# Substitutions in a nanobody against Sphingomonas CheW

An arginine on a loop of the chemotaxis protein CheW, from Sphingomonas, marks the site examined here. In the starting model it meets both acidic and aromatic side chains of the binder, a 113-residue nanobody. No binding was measured: every structure and outcome below is a computational prediction.

Target sequence: MERLYLIARVADETIALPAGEIQSVVEVHDIAAIPRAPDHVAGLFALRSRVLTVIDSQRALGLGTHPHGAGPAVIVEVDGHSYALLVDQVEDVIEAAAPEPCPAVLGPSWRRAARGSIVREEGAVLLLDPGRIVAGPDPVAPR

Starting nanobody: QVQLQESGGGLVQAGGSLRLSCAASGNTSLIIEIGWYRQAPGKEREFVAAINMNGRTDYADSVKGRFTISRDNAKNTVYLQMNSLKPEDTAVYYCASDFRPYWGQGTQVTVSS

In silico complex, binder last:
Amino acid sequence: MERLYLIARVADETIALPAGEIQSVVEVHDIAAIPRAPDHVAGLFALRSRVLTVIDSQRALGLGTHPHGAGPAVIVEVDGHSYALLVDQVEDVIEAAAPEPCPAVLGPSWRRAARGSIVREEGAVLLLDPGRIVAGPDPVAPR
Amino acid sequence: QVQLQESGGGLVQAGGSLRLSCAASGNTSLIIEIGWYRQAPGKEREFVAAINMNGRTDYADSVKGRFTISRDNAKNTVYLQMNSLKPEDTAVYYCASDFRPYWGQGTQVTVSS
Repeated sequence: MERLYLIARVADETIALPAGEIQSVVEVHDIAAIPRAPDHVAGLFALRSRVLTVIDSQRALGLGTHPHGAGPAVIVEVDGHSYALLVDQVEDVIEAAAPEPCPAVLGPSWRRAARGSIVREEGAVLLLDPGRIVAGPDPVAPR
Repeated sequence: QVQLQESGGGLVQAGGSLRLSCAASGNTSLIIEIGWYRQAPGKEREFVAAINMNGRTDYADSVKGRFTISRDNAKNTVYLQMNSLKPEDTAVYYCASDFRPYWGQGTQVTVSS
């Protein structure tokens, strides 16, 4: 059964998100800081009649820091709350088969966030779990 | 590409109703959200309502309880049912898609007192 996936870029990486779990795609700006927020939380953004927690997807995935703290964002709902996932670019929405299992060899950041792999003409792209992106990286452990 | 065509505008008395349609053609299965916006003379374009591919809706505070957005997937059409219309609702109404904003030409709604 064909499914819909949003294709986006985070840092220099191409990722997929499950389109059925996306509420909208918007431009985020004027982010209000949250004191003592986790590092991957960029702040708050007012959208229409809602206030959304903005997630820096680069920091959430351990890939860097989103430049300027503004730009395109993918709105998702996780555990009854709405979040804006900042990405560097939204490229497309595509149809493809159900996801395949993740590749056997993945870096820890990707393995934590990946739900599977999407096969397309341009090559395979990791399908990420919006909830794992919202949760952010595991706390730095003394291991 | 996606093409959007608005229709259903017109002149109506205050308290009346109108139903706007936004017919989408092209690669419509790739649209996550379609929204209605409006622009009155001398004002900035403002958000009215939106519906996403899963049926989730969102409304501006000024229209909540009076306007209802819906969609017919078989016809690739999004509807805006506007009830209890007020003169303040007078505007050109546009539909638009999400991150690749394809706009229609607009449809005039005029509400007489």

Numbering is sequential along each chain and follows no antibody scheme. The arginine is target R48, which forms salt bridges with binder E33 and D58 and lies against binder F47. Next to it, the site runs across the target strands containing Q23 to E27 and V90 to V93. Each step makes one substitution in the best design so far, and only an improvement is carried forward.

## 1. M53P

Binder M53, in CDR2, rests against target L4 and A19. Computationally, the binder carrying M53P compares very unfavorably with the starting design. The model finds no reliable placement for it, so there are no new contacts to read. Proline removes a long nonpolar side chain and restricts the backbone, and either change could unsettle this loop.

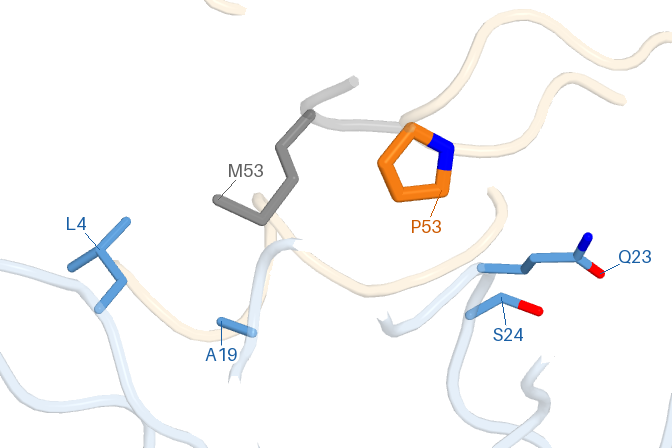
M53P near target L4, A19, Q23 and S24, with the old side chain in gray, the new one in orange and target residues in blue. In every panel, a dashed line is a polar contact in that particular model; a bond that most other predictions lack is treated as absent in the text.

## 2. N52E

Binder N52, also in CDR2, hydrogen-bonds to the backbone of target I22 and Q23. Versus the starting design, the N52E variant is probably a much weaker binder. Its position on the target is uncertain. Glutamate is longer than asparagine and has no hydrogen to donate, so it likely cannot reproduce the bonds to the target backbone.

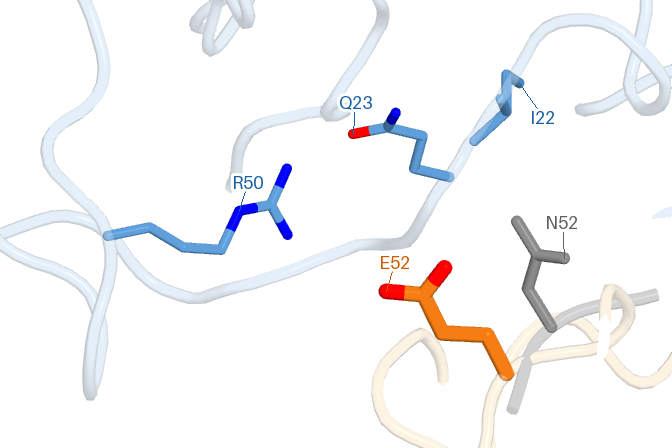
N52E with target I22, Q23 and R50.

## 3. F99W

Binder F99, in CDR3, lies against target V25 and V90. F99W gives a predicted gain in affinity and becomes the best design so far. Tryptophan contacts the same valines. Its broader ring may cover them more fully, although the unchanged partners do not themselves explain the gain.

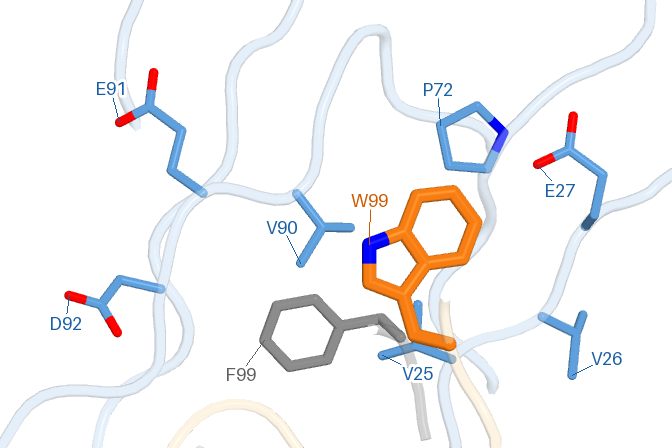
F99W with target V25, V26, E27, P72 and V90 to D92.

## 4. D98L

Binder D98, in CDR3, sits against target V25 and hydrogen-bonds to its backbone. In the model, the binder carrying D98L binds less favorably than the best design so far. Leucine only grazes target S24, V25 and R48. Elsewhere, binder I32 reaches target V25, and binder E33 and N54 gain hydrogen bonds to target S24 and the I22 backbone, respectively. These additions apparently do not repay the loss of the aspartate's bond, which a hydrocarbon side chain cannot make.

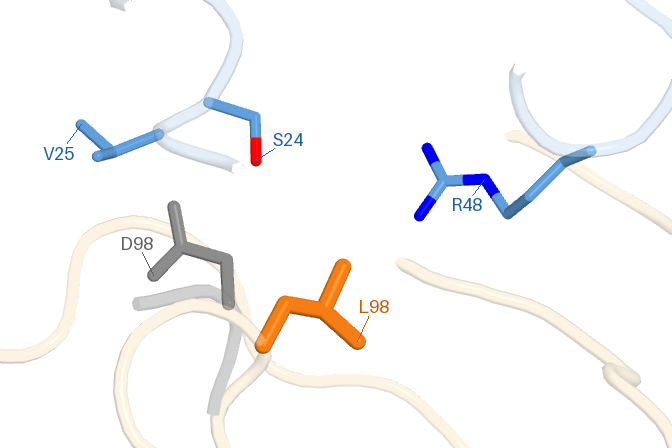
D98L with target S24, V25 and R48.

## 5. R56S

Binder R56, in CDR2, lies along target Q23 and, in the starting model, close to the like charge of target R50. The R56S variant is probably a weaker binder than the best design so far. No dependable binding arrangement emerges. Serine would remove any repulsion from R50, but it is probably too short to keep the contact with Q23, which may matter more.

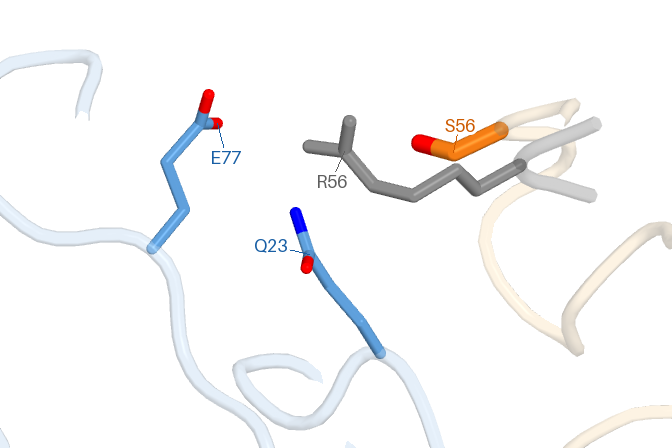
R56S with target Q23 and E77.

## 6. E33K

Binder E33, in CDR1, contacts target S24 and forms a salt bridge with target R48. E33K brings a large predicted loss of affinity. The model cannot settle on how this variant sits. The likely cause is the charge reversal, which removes the salt bridge and would put a positive group next to the arginine.

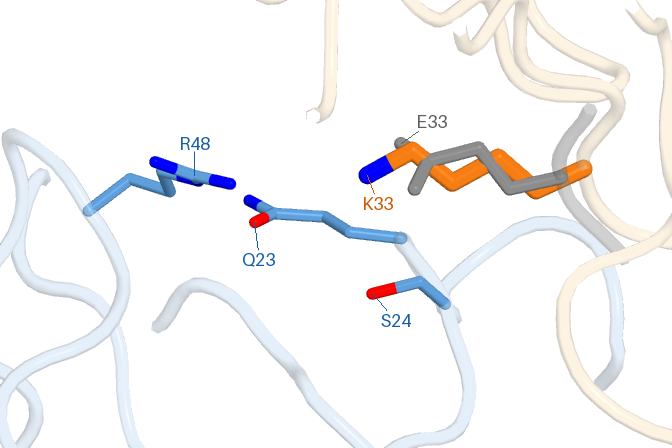
E33K with target Q23, S24 and R48.

## 7. W99Y

Binder W99, introduced in step 3, covers target V25 and V90. Computationally, the binder carrying W99Y compares favorably with the best design so far, and it takes that place. Tyrosine keeps V25, leaves V90 and reaches target V26 and P72. Since it also improves on a larger ring, the fit of the aromatic group seems to count for more than its size. No hydrogen bond from the hydroxyl appears that would explain the gain.

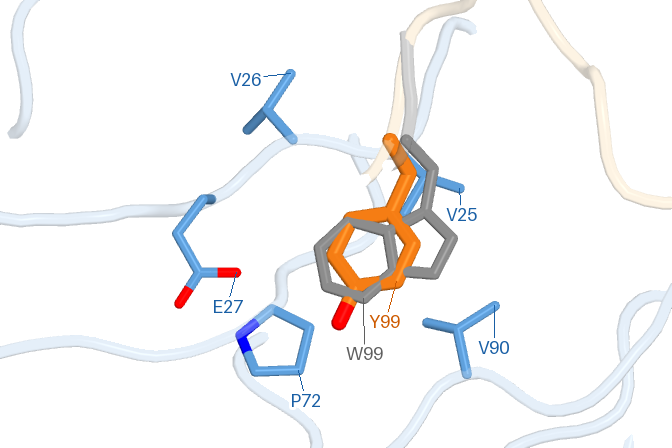
W99Y with target V25, V26, E27, P72 and V90.

## 8. S29F

Binder S29, in CDR1, hydrogen-bonds to target D92. Versus the best design so far, the S29F variant is probably the weaker binder. The ring makes only a glancing contact with target V93. Binder Y99 picks up target V90, while binder N54 loses a hydrogen bond to the backbone of target A19. The substitution seems to trade a hydroxyl suited to an acidic neighbor for a ring with little to rest on.

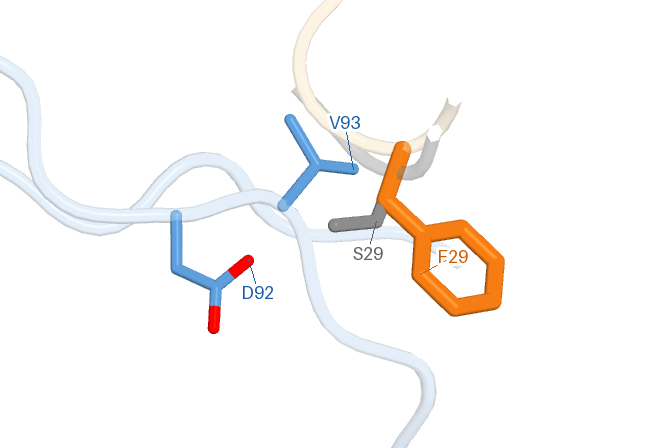
S29F with target D92 and V93.

## 9. Y99T

Binder Y99 contacts target V25, V26 and P72. With Y99T, predicted affinity falls. Threonine touches target V25 and V93 instead, and the surrounding contacts shift. Binder L30 moves from target D92 to V93, binder I32 moves from target S24 to I22, and binder N52 loses its bond to the I22 backbone. A short, branched side chain probably cannot span the surface that the aromatic rings cover.

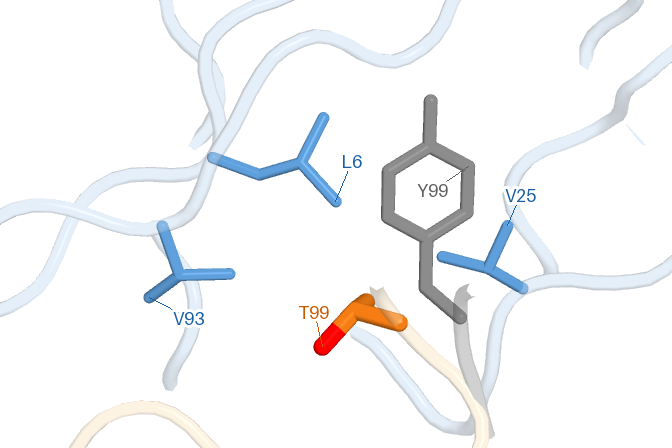
Y99T with target L6, V25 and V93, the old binder laid onto the new pose.

## 10. E33W

Binder E33 still touches target S24 and pairs with target R48. Computationally, the binder carrying E33W binds far less favorably than the best design so far. It adopts a different pose, with the tryptophan against target L106 and W110, outside the original site. Lysine and tryptophan differ greatly, yet both bring large predicted losses, which suggests that the missing acid is the common cause.

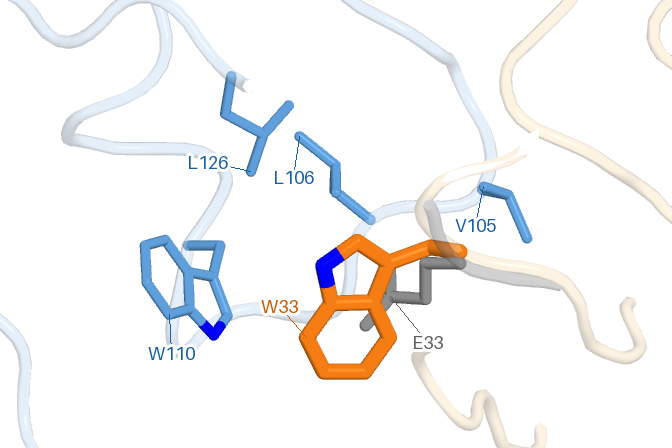
E33W with target V105, L106, W110 and L126, the old binder laid onto the new pose.

## 11. N52D

Binder N52 retains its hydrogen bonds to the backbone of target I22 and Q23. Relative to the best design so far, the N52D variant is expected to be much weaker. Aspartate lies against Q23 without either bond, and binder I32 gains contact with target I22. Because aspartate nearly matches asparagine in shape, length alone cannot explain the losses at this position. Both acids lack the amide's hydrogen donor and would bring a negative charge near backbone carbonyls.

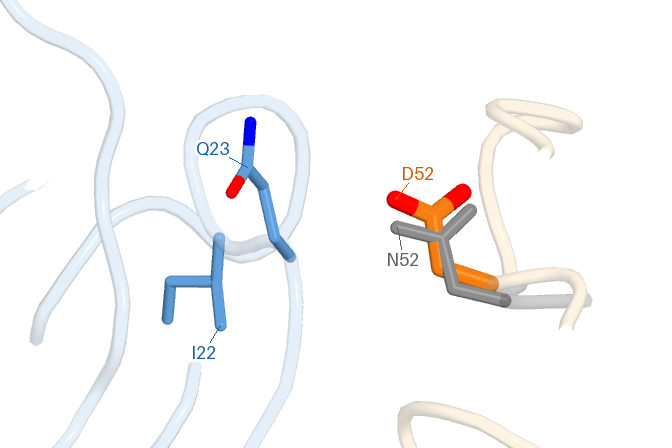
N52D with target I22 and Q23.

## 12. D98N

Binder D98 hydrogen-bonds to the backbone of target V25. D98N results in a predicted loss of affinity. Asparagine bonds to target S24 instead, as binder E33 now does, and binder I32 gains target V25. A polar group of similar size is apparently not enough. The charged carboxylate may be the better acceptor for the backbone NH of V25.

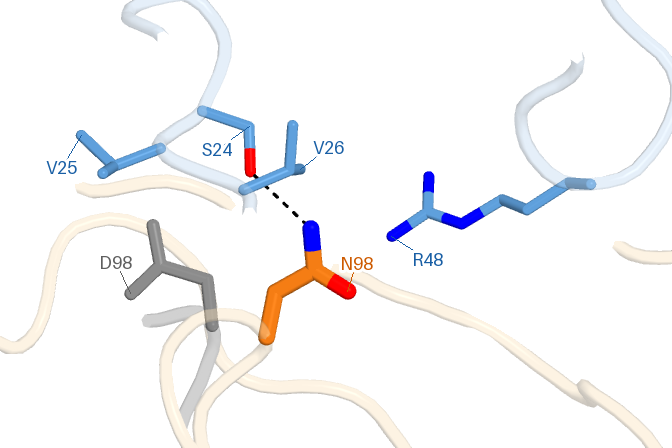
D98N with target S24, V25, V26 and R48.

## 13. A50P

Binder A50, in CDR2, is at the margin of contact with target R48. In the model, the binder carrying A50P compares unfavorably with the best design so far. Proline touches R48 just as lightly, but the salt bridge between that arginine and binder D58 disappears. The effect is probably indirect, with proline distorting the backbone that positions D58.

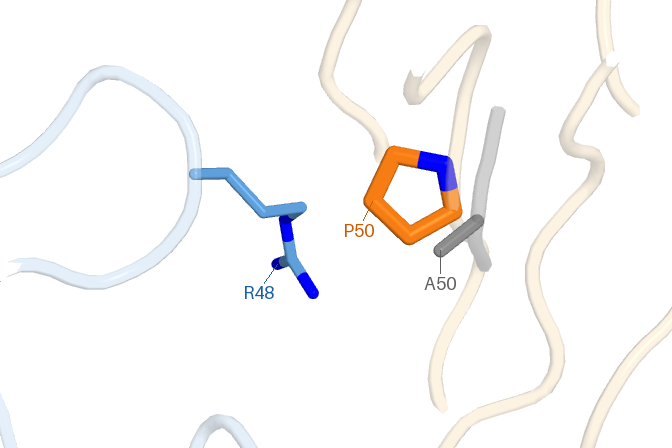
A50P with target R48.

## 14. D98G

Binder D98 remains bonded to the backbone of target V25. Versus the best design so far, the D98G variant is probably the weaker binder. Glycine only brushes target V25 and V26. Binder R100 gains a salt bridge with target E27 and binder I32 reaches target I22, while binder N54 loses its bond to the target A19 backbone. Removing the side chain costs the same V25 bond as replacing it, so crowding is unlikely to be the shared problem.

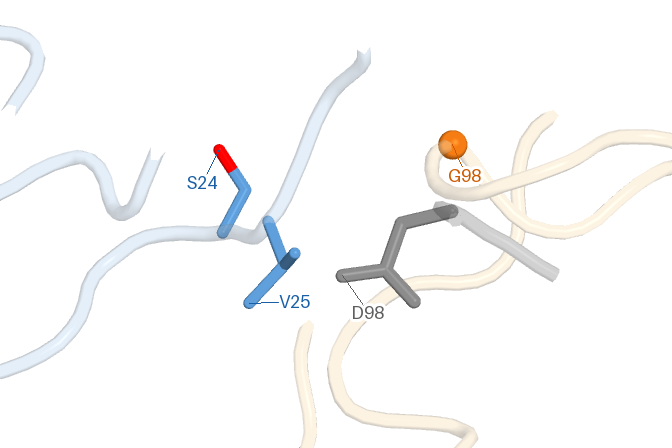
D98G with target S24 and V25.

## 15. D58A

Binder D58, in CDR2, forms a salt bridge with target R48. D58A lowers the predicted affinity. Alanine makes no consistent contact with the target. This result and step 13 both suggest that the bridge contributes, although the penalty is smaller than for either replacement of binder E33.

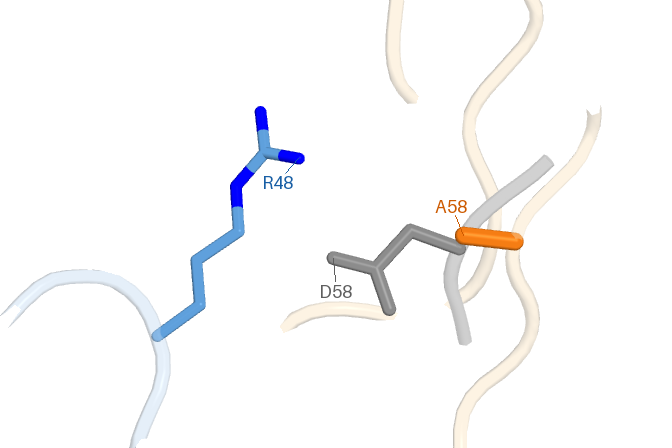
D58A with target R48.

## 16. D98I

Binder D98 provides the hydrogen bond to the target V25 backbone. Computationally, the binder carrying D98I binds less favorably than the best design so far. Isoleucine skims target S24, V25, V26 and R48. New contacts link binder I32, E33 and R100 to target V25, S24 and E27, respectively, while binder N52 loses its bond to the target I22 backbone. Leucine, asparagine, glycine and isoleucine all give up the V25 bond, which is the simplest explanation for their losses.

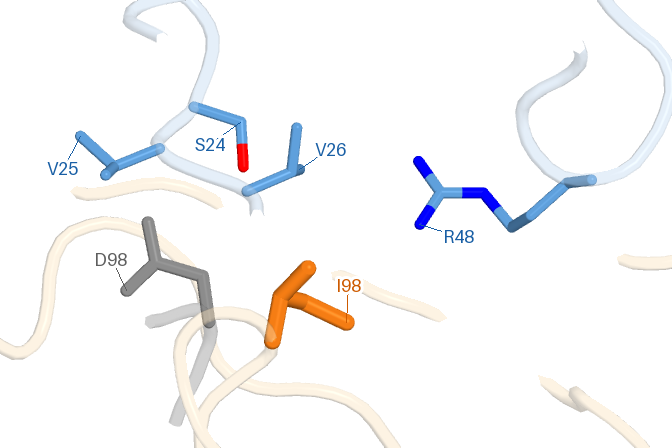
D98I with target S24, V25, V26 and R48.

## 17. I32F

Binder I32, in CDR1, contacts target S24 in the best design so far. Versus that design, the I32F variant is probably the stronger binder, and it is kept. The ring retains S24 and extends to target L6, A19, I22, V25 and V93, while binder Y99 adds target V90. In exchange, binder N52 loses its bond to the target I22 backbone, and binder N54 loses its bond to the A19 backbone and its packing against target G20. Filling a largely nonpolar patch appears to outweigh these losses.

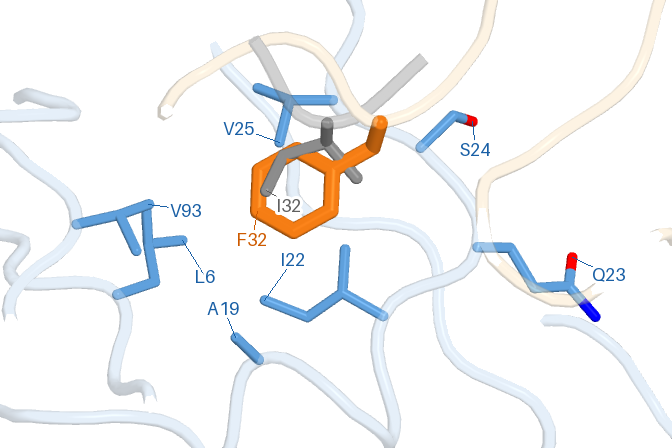
I32F with target L6, A19, I22 to V25 and V93.

## The resulting design

The best design overall differs from the start by I32F and F99Y, the latter reached through tryptophan. Its predicted binding is far better than that of the starting nanobody, though the modelled interface is only moderately confident.

Final nanobody: QVQLQESGGGLVQAGGSLRLSCAASGNTSLIFEIGWYRQAPGKEREFVAAINMNGRTDYADSVKGRFTISRDNAKNTVYLQMNSLKPEDTAVYYCASDYRPYWGQGTQVTVSS

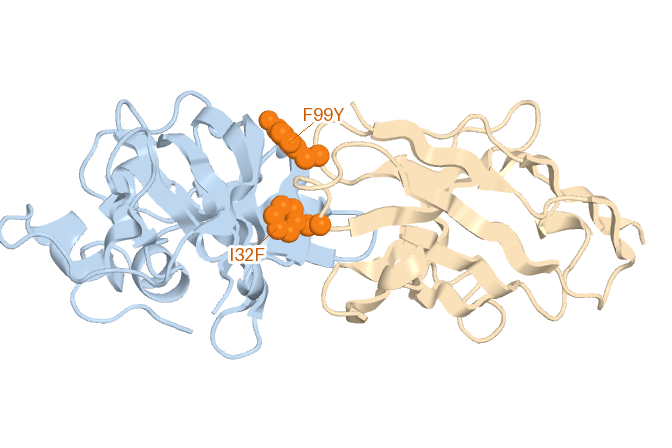
The whole final complex, with the target in pale blue, the binder in pale orange and the side chains that differ from the start as orange spheres.

## What the predictions favor at this site

The predictions favor aromatic rings where the target offers nonpolar surface. Phenylalanine at binder position 32 covers the patch around target L6, I22 and V93. At binder position 99, tyrosine is the best residue tried, lying against target V25, P72 and V90 while its backbone hydrogen-bonds to that of V25.

The polar positions appear to need specific groups. Target R48 favors acids at binder positions 33 and 58, especially 33. The exposed target backbone favors asparagine at binder position 52, facing Q23, and aspartate at 98, facing V25. Binder S29 and R56 also do better than the single alternative tried at each.

The changes to avoid, on these predictions, are acids at binder position 52, proline at 50 or 53, a small residue such as threonine at 99, and any loss of the acids at 33, 58 and 98. Added bulk is favored where it meets nonpolar surface, and disfavored where it replaces a side chain that makes a salt bridge or hydrogen bond.